Designing an antibody Fv against CutA

The target is the divalent-cation tolerance protein CutA from Alphaproteobacteria.

Target sequence: MDSPVLVYTTWPKMETAAGAGQALVERKLAACVNIMPEMVSIFPWRGRVEEVREVVMIIKTRQDRLEETMSAVAEMHPYDTPAVLALPLMAVHPGYAKWIVEETTEA

Starting Fv: VH: QVQLVESGPALVKPTQTLTLTCSFSGFSLSATKSFTSWIRQPPGKALEWLALINWADKKYYSSSLKTRLTISKDTSKSQVVLTMTNMDPVDTATYYCARQDKTDPVDQQRKDLWGRGTLVTVSS VL: QPVLTQPPSASGTPGQRVTISCSGSSSSLGGYFISWYQQVPGTAPKLLIYGNSDRASGVPDRFSGSKSATSASLAISGLQSEDEADYYCAALDFTKEPTAVFGGGTKLTVL

The site combines a helical surface around E15, A23 and E75, strands carrying F43, W45 and E54, and loops that include P12 and the stretch from H77 to D80. Target residues have no prefix, while the binder's heavy and light chains are marked H: and L:, each numbered sequentially. All structures are computed, and every verdict on binding rests on a prediction about the interface, not a measurement.

Trial 1. Changing Q to R at position H:108, in CDR-H3, makes the design rank better. The glutamine lay against Y79, whereas the arginine packs on P12 and hydrogen-bonds to the backbone of P12 and R53. Its long side chain, rich in donors, probably suits these carbonyls. Although L:N52 loses touch with E15 in this model, the design becomes the running best.

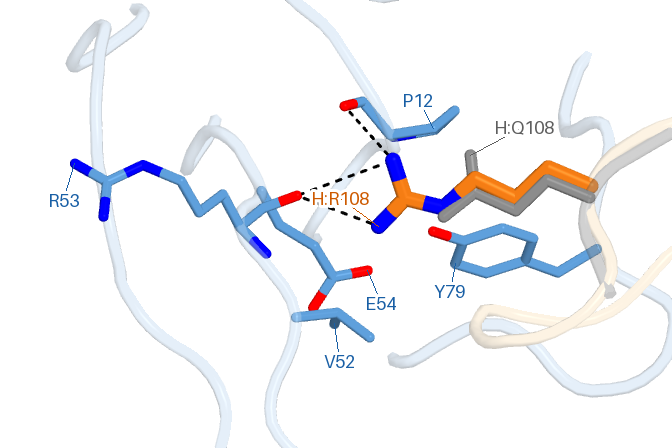
Q to R at H:108 beside P12, R53 and Y79, with the old side chain gray, the new one orange and target residues blue. Here and below, any dashes link polar atoms that lie close in one sampled model; the description keeps to bonds found in a majority of the models.

Trial 2. Three changes, D to L at H:104, V to Y at H:106 and F to V at L:94, rank far worse. No reliable pose emerges. Previously H:D104 touched W45, H:V106 sat against F43, W45 and E50, and L:F94 covered E75 and M76. Crowding by tyrosine or loss of the phenyl ring could be responsible.

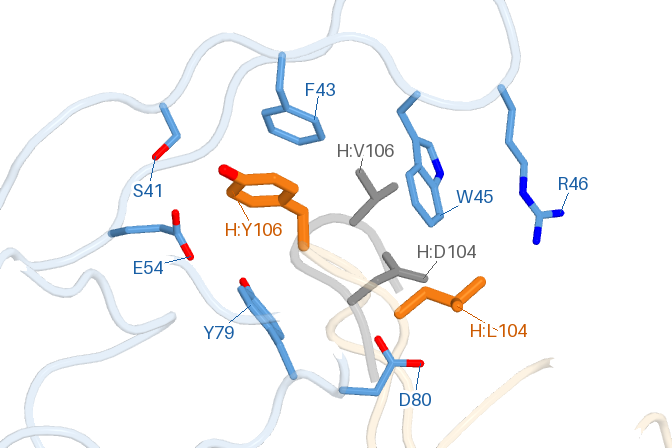
D to L at H:104 and V to Y at H:106, near F43, W45 and R46.

Trial 3. With K to V at H:58, R to G at H:108 and G to T at L:31, the design ranks far worse. The threonine gains packing on Q22 and E26, but H:58 loses a hydrogen bond to S71 and H:108 loses its hold on P12 and R53. Given trial 1, removing the arginine is a likely contributor.

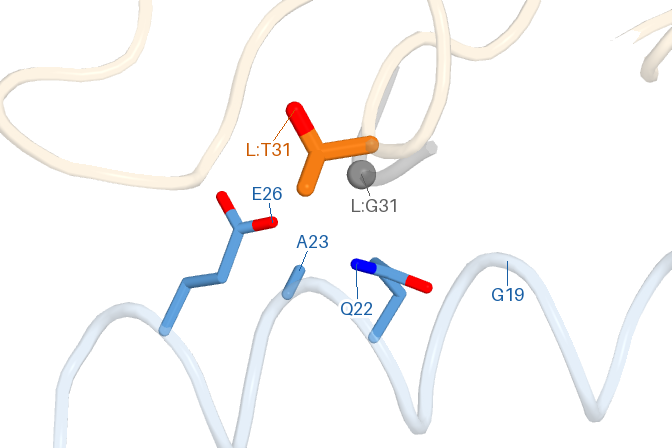
G to T at L:31, with Q22, A23 and E26.

Trial 4. Combining F to T at H:35, T to G at H:103 and R to Q at H:108 ranks worse. H:35 leaves E75, and the glutamine only grazes P12 and Y79. Glycine keeps the main-chain hydrogen bonds to P78 and D80 but lacks threonine's side-chain bond to P78. A new salt bridge from H:K58 to E75 apparently cannot compensate.

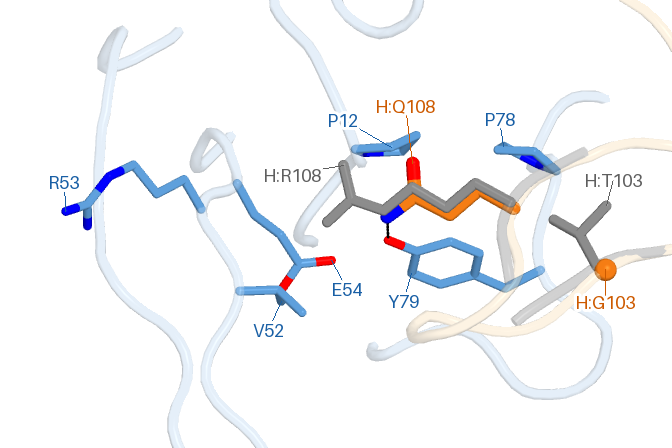
T to G at H:103 and R to Q at H:108, near P12, R53, P78 and Y79.

Trial 5. The pair Y to F at H:60 and P to L at H:105 ranks worse. Without its hydroxyl, H:60 cannot hydrogen-bond to E75 and hardly reaches it, while H:F35 also slips off E75 and H:K58 shifts there from S71. Leucine keeps proline's contacts with F43 and Y79 but adds a nonpolar one with acidic E54. Either change could be costly.

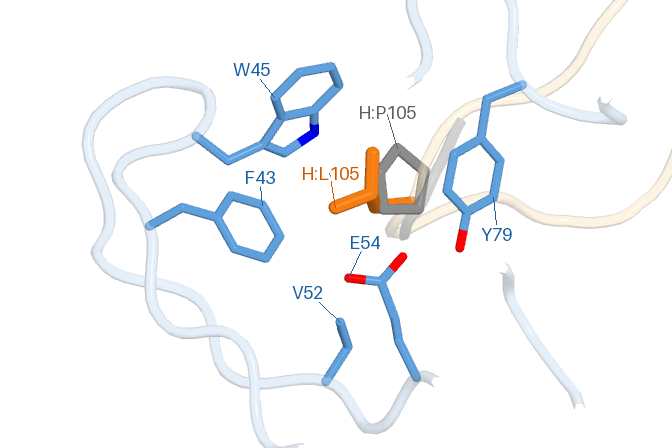
P to L at H:105, with F43, E54 and Y79.

Trial 6. Changing W to V at H:55, S to Y at L:53 and F to I at L:94 ranks far worse, leaving no dependable pose. The tryptophan had covered A74 and E75, the phenylalanine E75 and M76, and the serine had hydrogen-bonded to K13 and E15. Smaller aliphatic groups may cover the helix poorly, and tyrosine may not fit the serine's space.

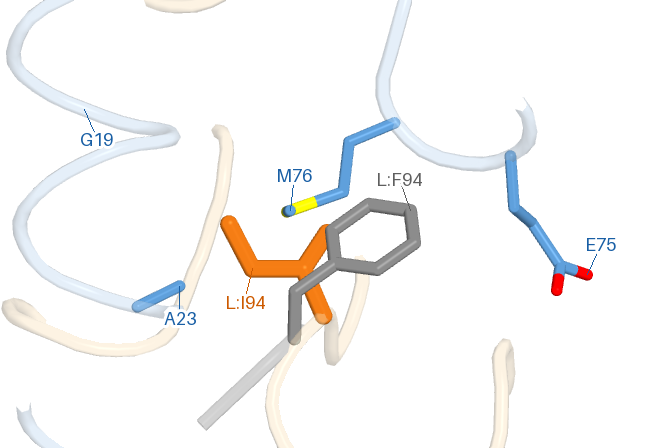
F to I at L:94, with A23, E75 and M76.

Trial 7. A design with V to Y at H:106, F to V at L:33 and S to E at L:53 ranks far worse. Its placement is too uncertain to read contacts from. L:F33 had lain across T16, G19, A20 and M76, a surface valine probably cannot span, and glutamate at L:53 could repel E15. Tyrosine at H:106 recurs from trial 2 but is never tested alone.

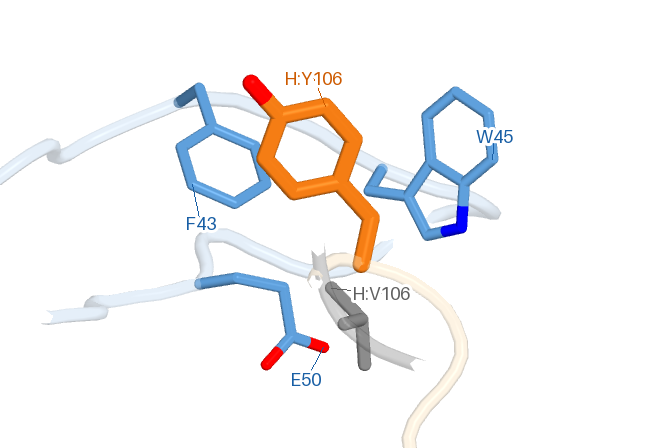
V to Y at H:106, with F43, W45 and E50.

Trial 8. Together, T to Y at H:103 and D to Y at H:104 rank better. H:Y103 keeps the main-chain bonds to P78 and D80, trading threonine's side-chain bond for packing on P78 and Y79. H:Y104 keeps W45 and adds D80, though H:P105 loses F43. Broad rings plausibly suit this proline and aromatic surface, and both carry forward in the new running best.

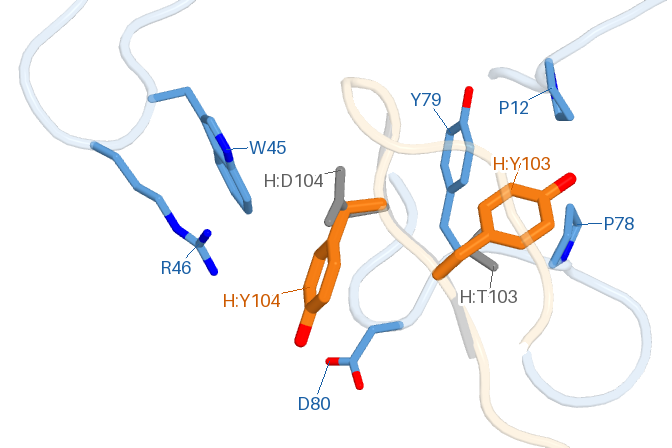
T to Y at H:103 and D to Y at H:104, near W45, P78, Y79 and D80.

Trial 9. With P to K at H:105, A to P at L:56 and P to L at L:98, the design ranks better. Lysine retains Y79, recovers F43 and forms a salt bridge with E54, while H:K102 loses a hydrogen bond to A74. L:56 stays off the target and L:98 only brushes E75, so lysine is the likeliest cause, though it is not isolated. All three enter the running best.

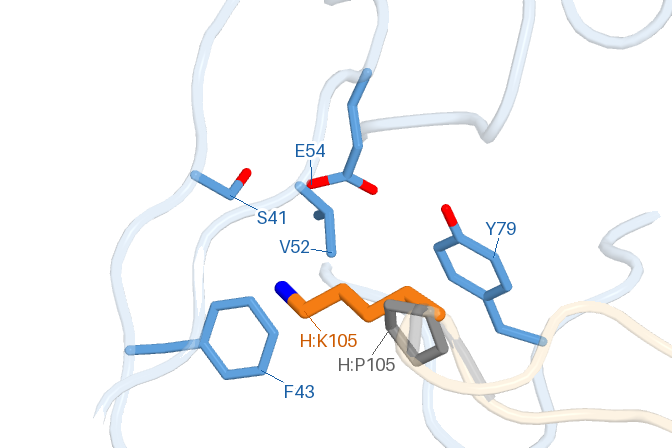
P to K at H:105, with F43, E54 and Y79.

Trial 10. Changing F to D at H:35, G to N at L:30 and N to D at L:52 leaves the ranking about the same. The aspartates give up contacts with E75 and E15 respectively, the latter having returned since trial 1. Meanwhile L:N30 packs on Q22 and the backbone of L:G51 bonds to K13. Gains may offset losses, and the running best stays.

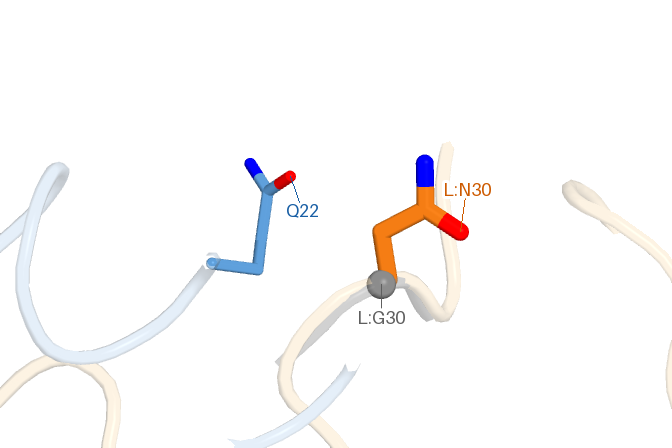
G to N at L:30, beside Q22.

Trial 11. Pairing F to D at H:35 with Y to P at L:32 ranks about level with the running best. H:35 again leaves E75, and neither residue at L:32 holds the target, though neighboring L:F33 loses A20 and M76. The ring at H:35 thus appears dispensable, but neither change is kept.

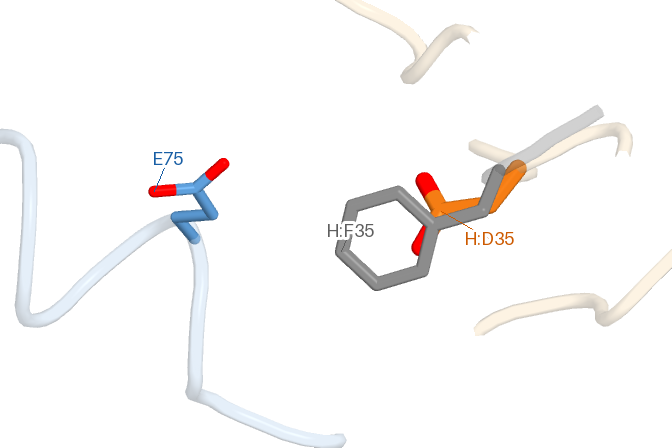
F to D at H:35, beside E75.

Trial 12. The changes Y to V at H:103, Y to D at H:104 and K to P at H:105 rank worse. Valine keeps the main-chain bonds and P78 but loses Y79, aspartate keeps W45 but loses D80, and proline cannot pair with E54. This supports the value of these CDR-H3 side chains as a group.

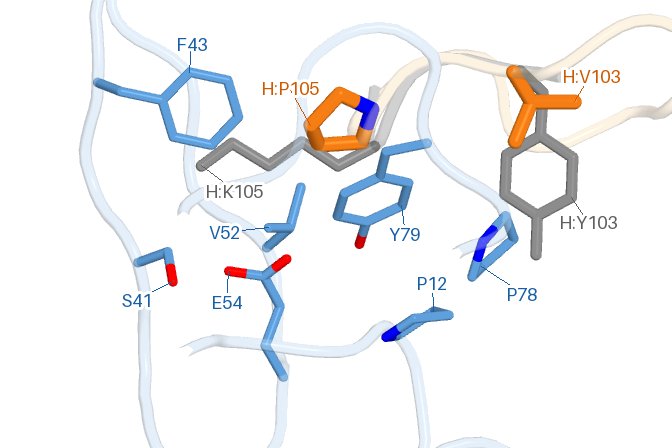
Y to V at H:103 and K to P at H:105, near F43, E54, P78 and Y79.

Trial 13. Changing R to L at H:110 and N to D at L:52 barely moves the ranking, and the running best stands. H:110 has no stable contact either way. L:52 loses its hydrogen bond and packing with E15, so, as in trial 10, that contact seems to matter little.

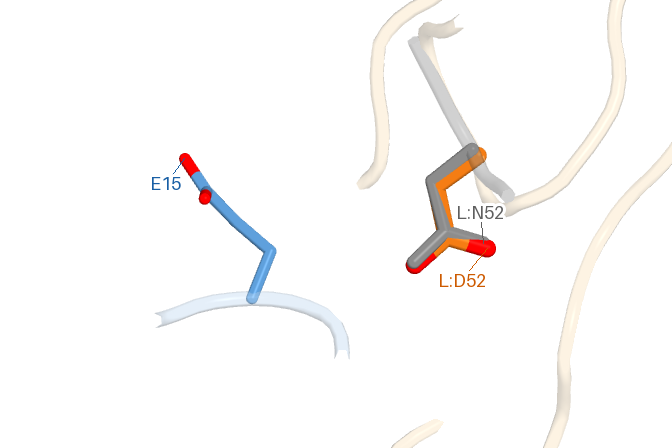
N to D at L:52, beside E15.

Trial 14. With G to D at L:51 and L to I at L:98, the ranking is essentially unchanged. L:51, which had skimmed E15, now bonds through its backbone to K13, and isoleucine settles on E75. The backbone of L:F94 bonds to R27, while H:Y60 loses its packing on E75. The added contacts bring no clear predicted benefit and are not carried forward.

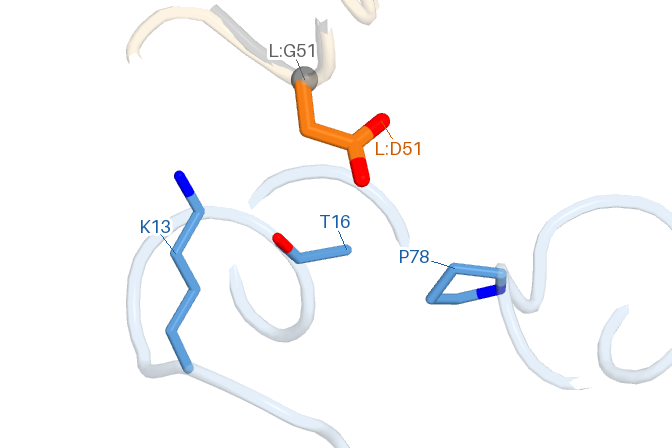
G to D at L:51, with K13, T16 and P78.

Trial 15. The combination of T to R at H:32, V to T at H:106 and G to A at L:31 ranks about the same and is not adopted. H:32 still only grazes D80. Threonine, shaped like valine, keeps F43, W45 and E50 and adds a hydrogen bond to W45. Alanine packs on Q22 and A23, but L:F33 loses M76 and L:T95 loses E26, perhaps cancelling the gains.

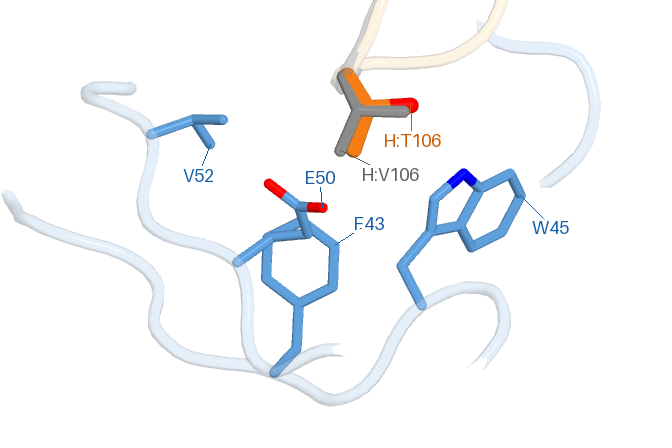
V to T at H:106, with F43, W45 and E50.

Trial 16. On its own, Y to R at H:103 ranks worse. Arginine preserves the main-chain bonds and the contact with Y79 but no longer packs on P78, and H:R108 loses P12 and R53. Tyrosine may both cover the proline better and help hold the loop in position.

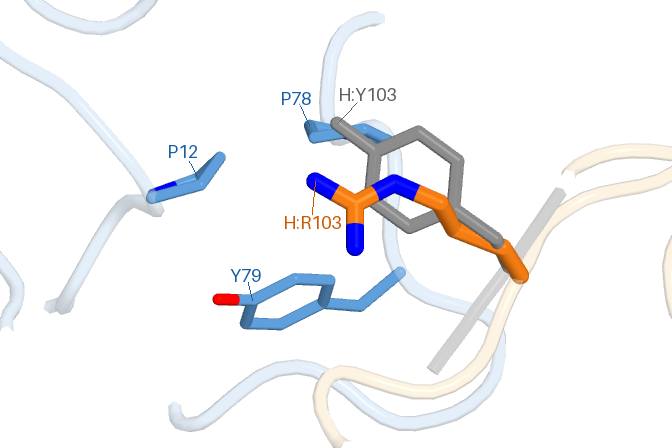
Y to R at H:103, with P12, P78 and Y79.

The overall best is the design from trial 9, which ranks far better than the start and has a confidently predicted interface. It carries H:Y103, H:Y104, H:K105, H:R108, L:P56 and L:L98.

Final Fv: VH: QVQLVESGPALVKPTQTLTLTCSFSGFSLSATKSFTSWIRQPPGKALEWLALINWADKKYYSSSLKTRLTISKDTSKSQVVLTMTNMDPVDTATYYCARQDKYYKVDRQRKDLWGRGTLVTVSS VL: QPVLTQPPSASGTPGQRVTISCSGSSSSLGGYFISWYQQVPGTAPKLLIYGNSDRPSGVPDRFSGSKSATSASLAISGLQSEDEADYYCAALDFTKELTAVFGGGTKLTVL

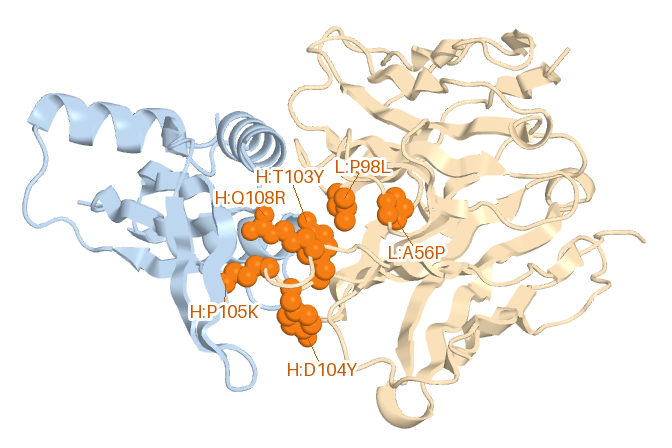
The whole final complex, with the target pale blue, the binder pale orange and side chains that differ from the start as orange spheres.

The predictions favor a binder centered on CDR-H3, with H:K102 and the main chain of H:103 bonded to the target stretch from E75 to D80. They favor tyrosine at H:103 over P78 and Y79, and arginine at H:108 reaching the backbone of P12 and R53, both supported by single changes. Combined changes also point to tyrosine at H:104 against W45, lysine at H:105 near E54, and a small branched residue at H:106.

Around that loop, the predictions favor keeping aromatic rings at H:55, L:33 and L:94 against the helices, and hydroxyls at H:60 for E75 and L:53 for K13 and E15. H:35 and L:52 appear more tolerant. The changes to avoid are shortening H:108, placing arginine at H:103 and, on less direct evidence, enlarging H:106 or L:53 or shrinking the rings that cover the helices.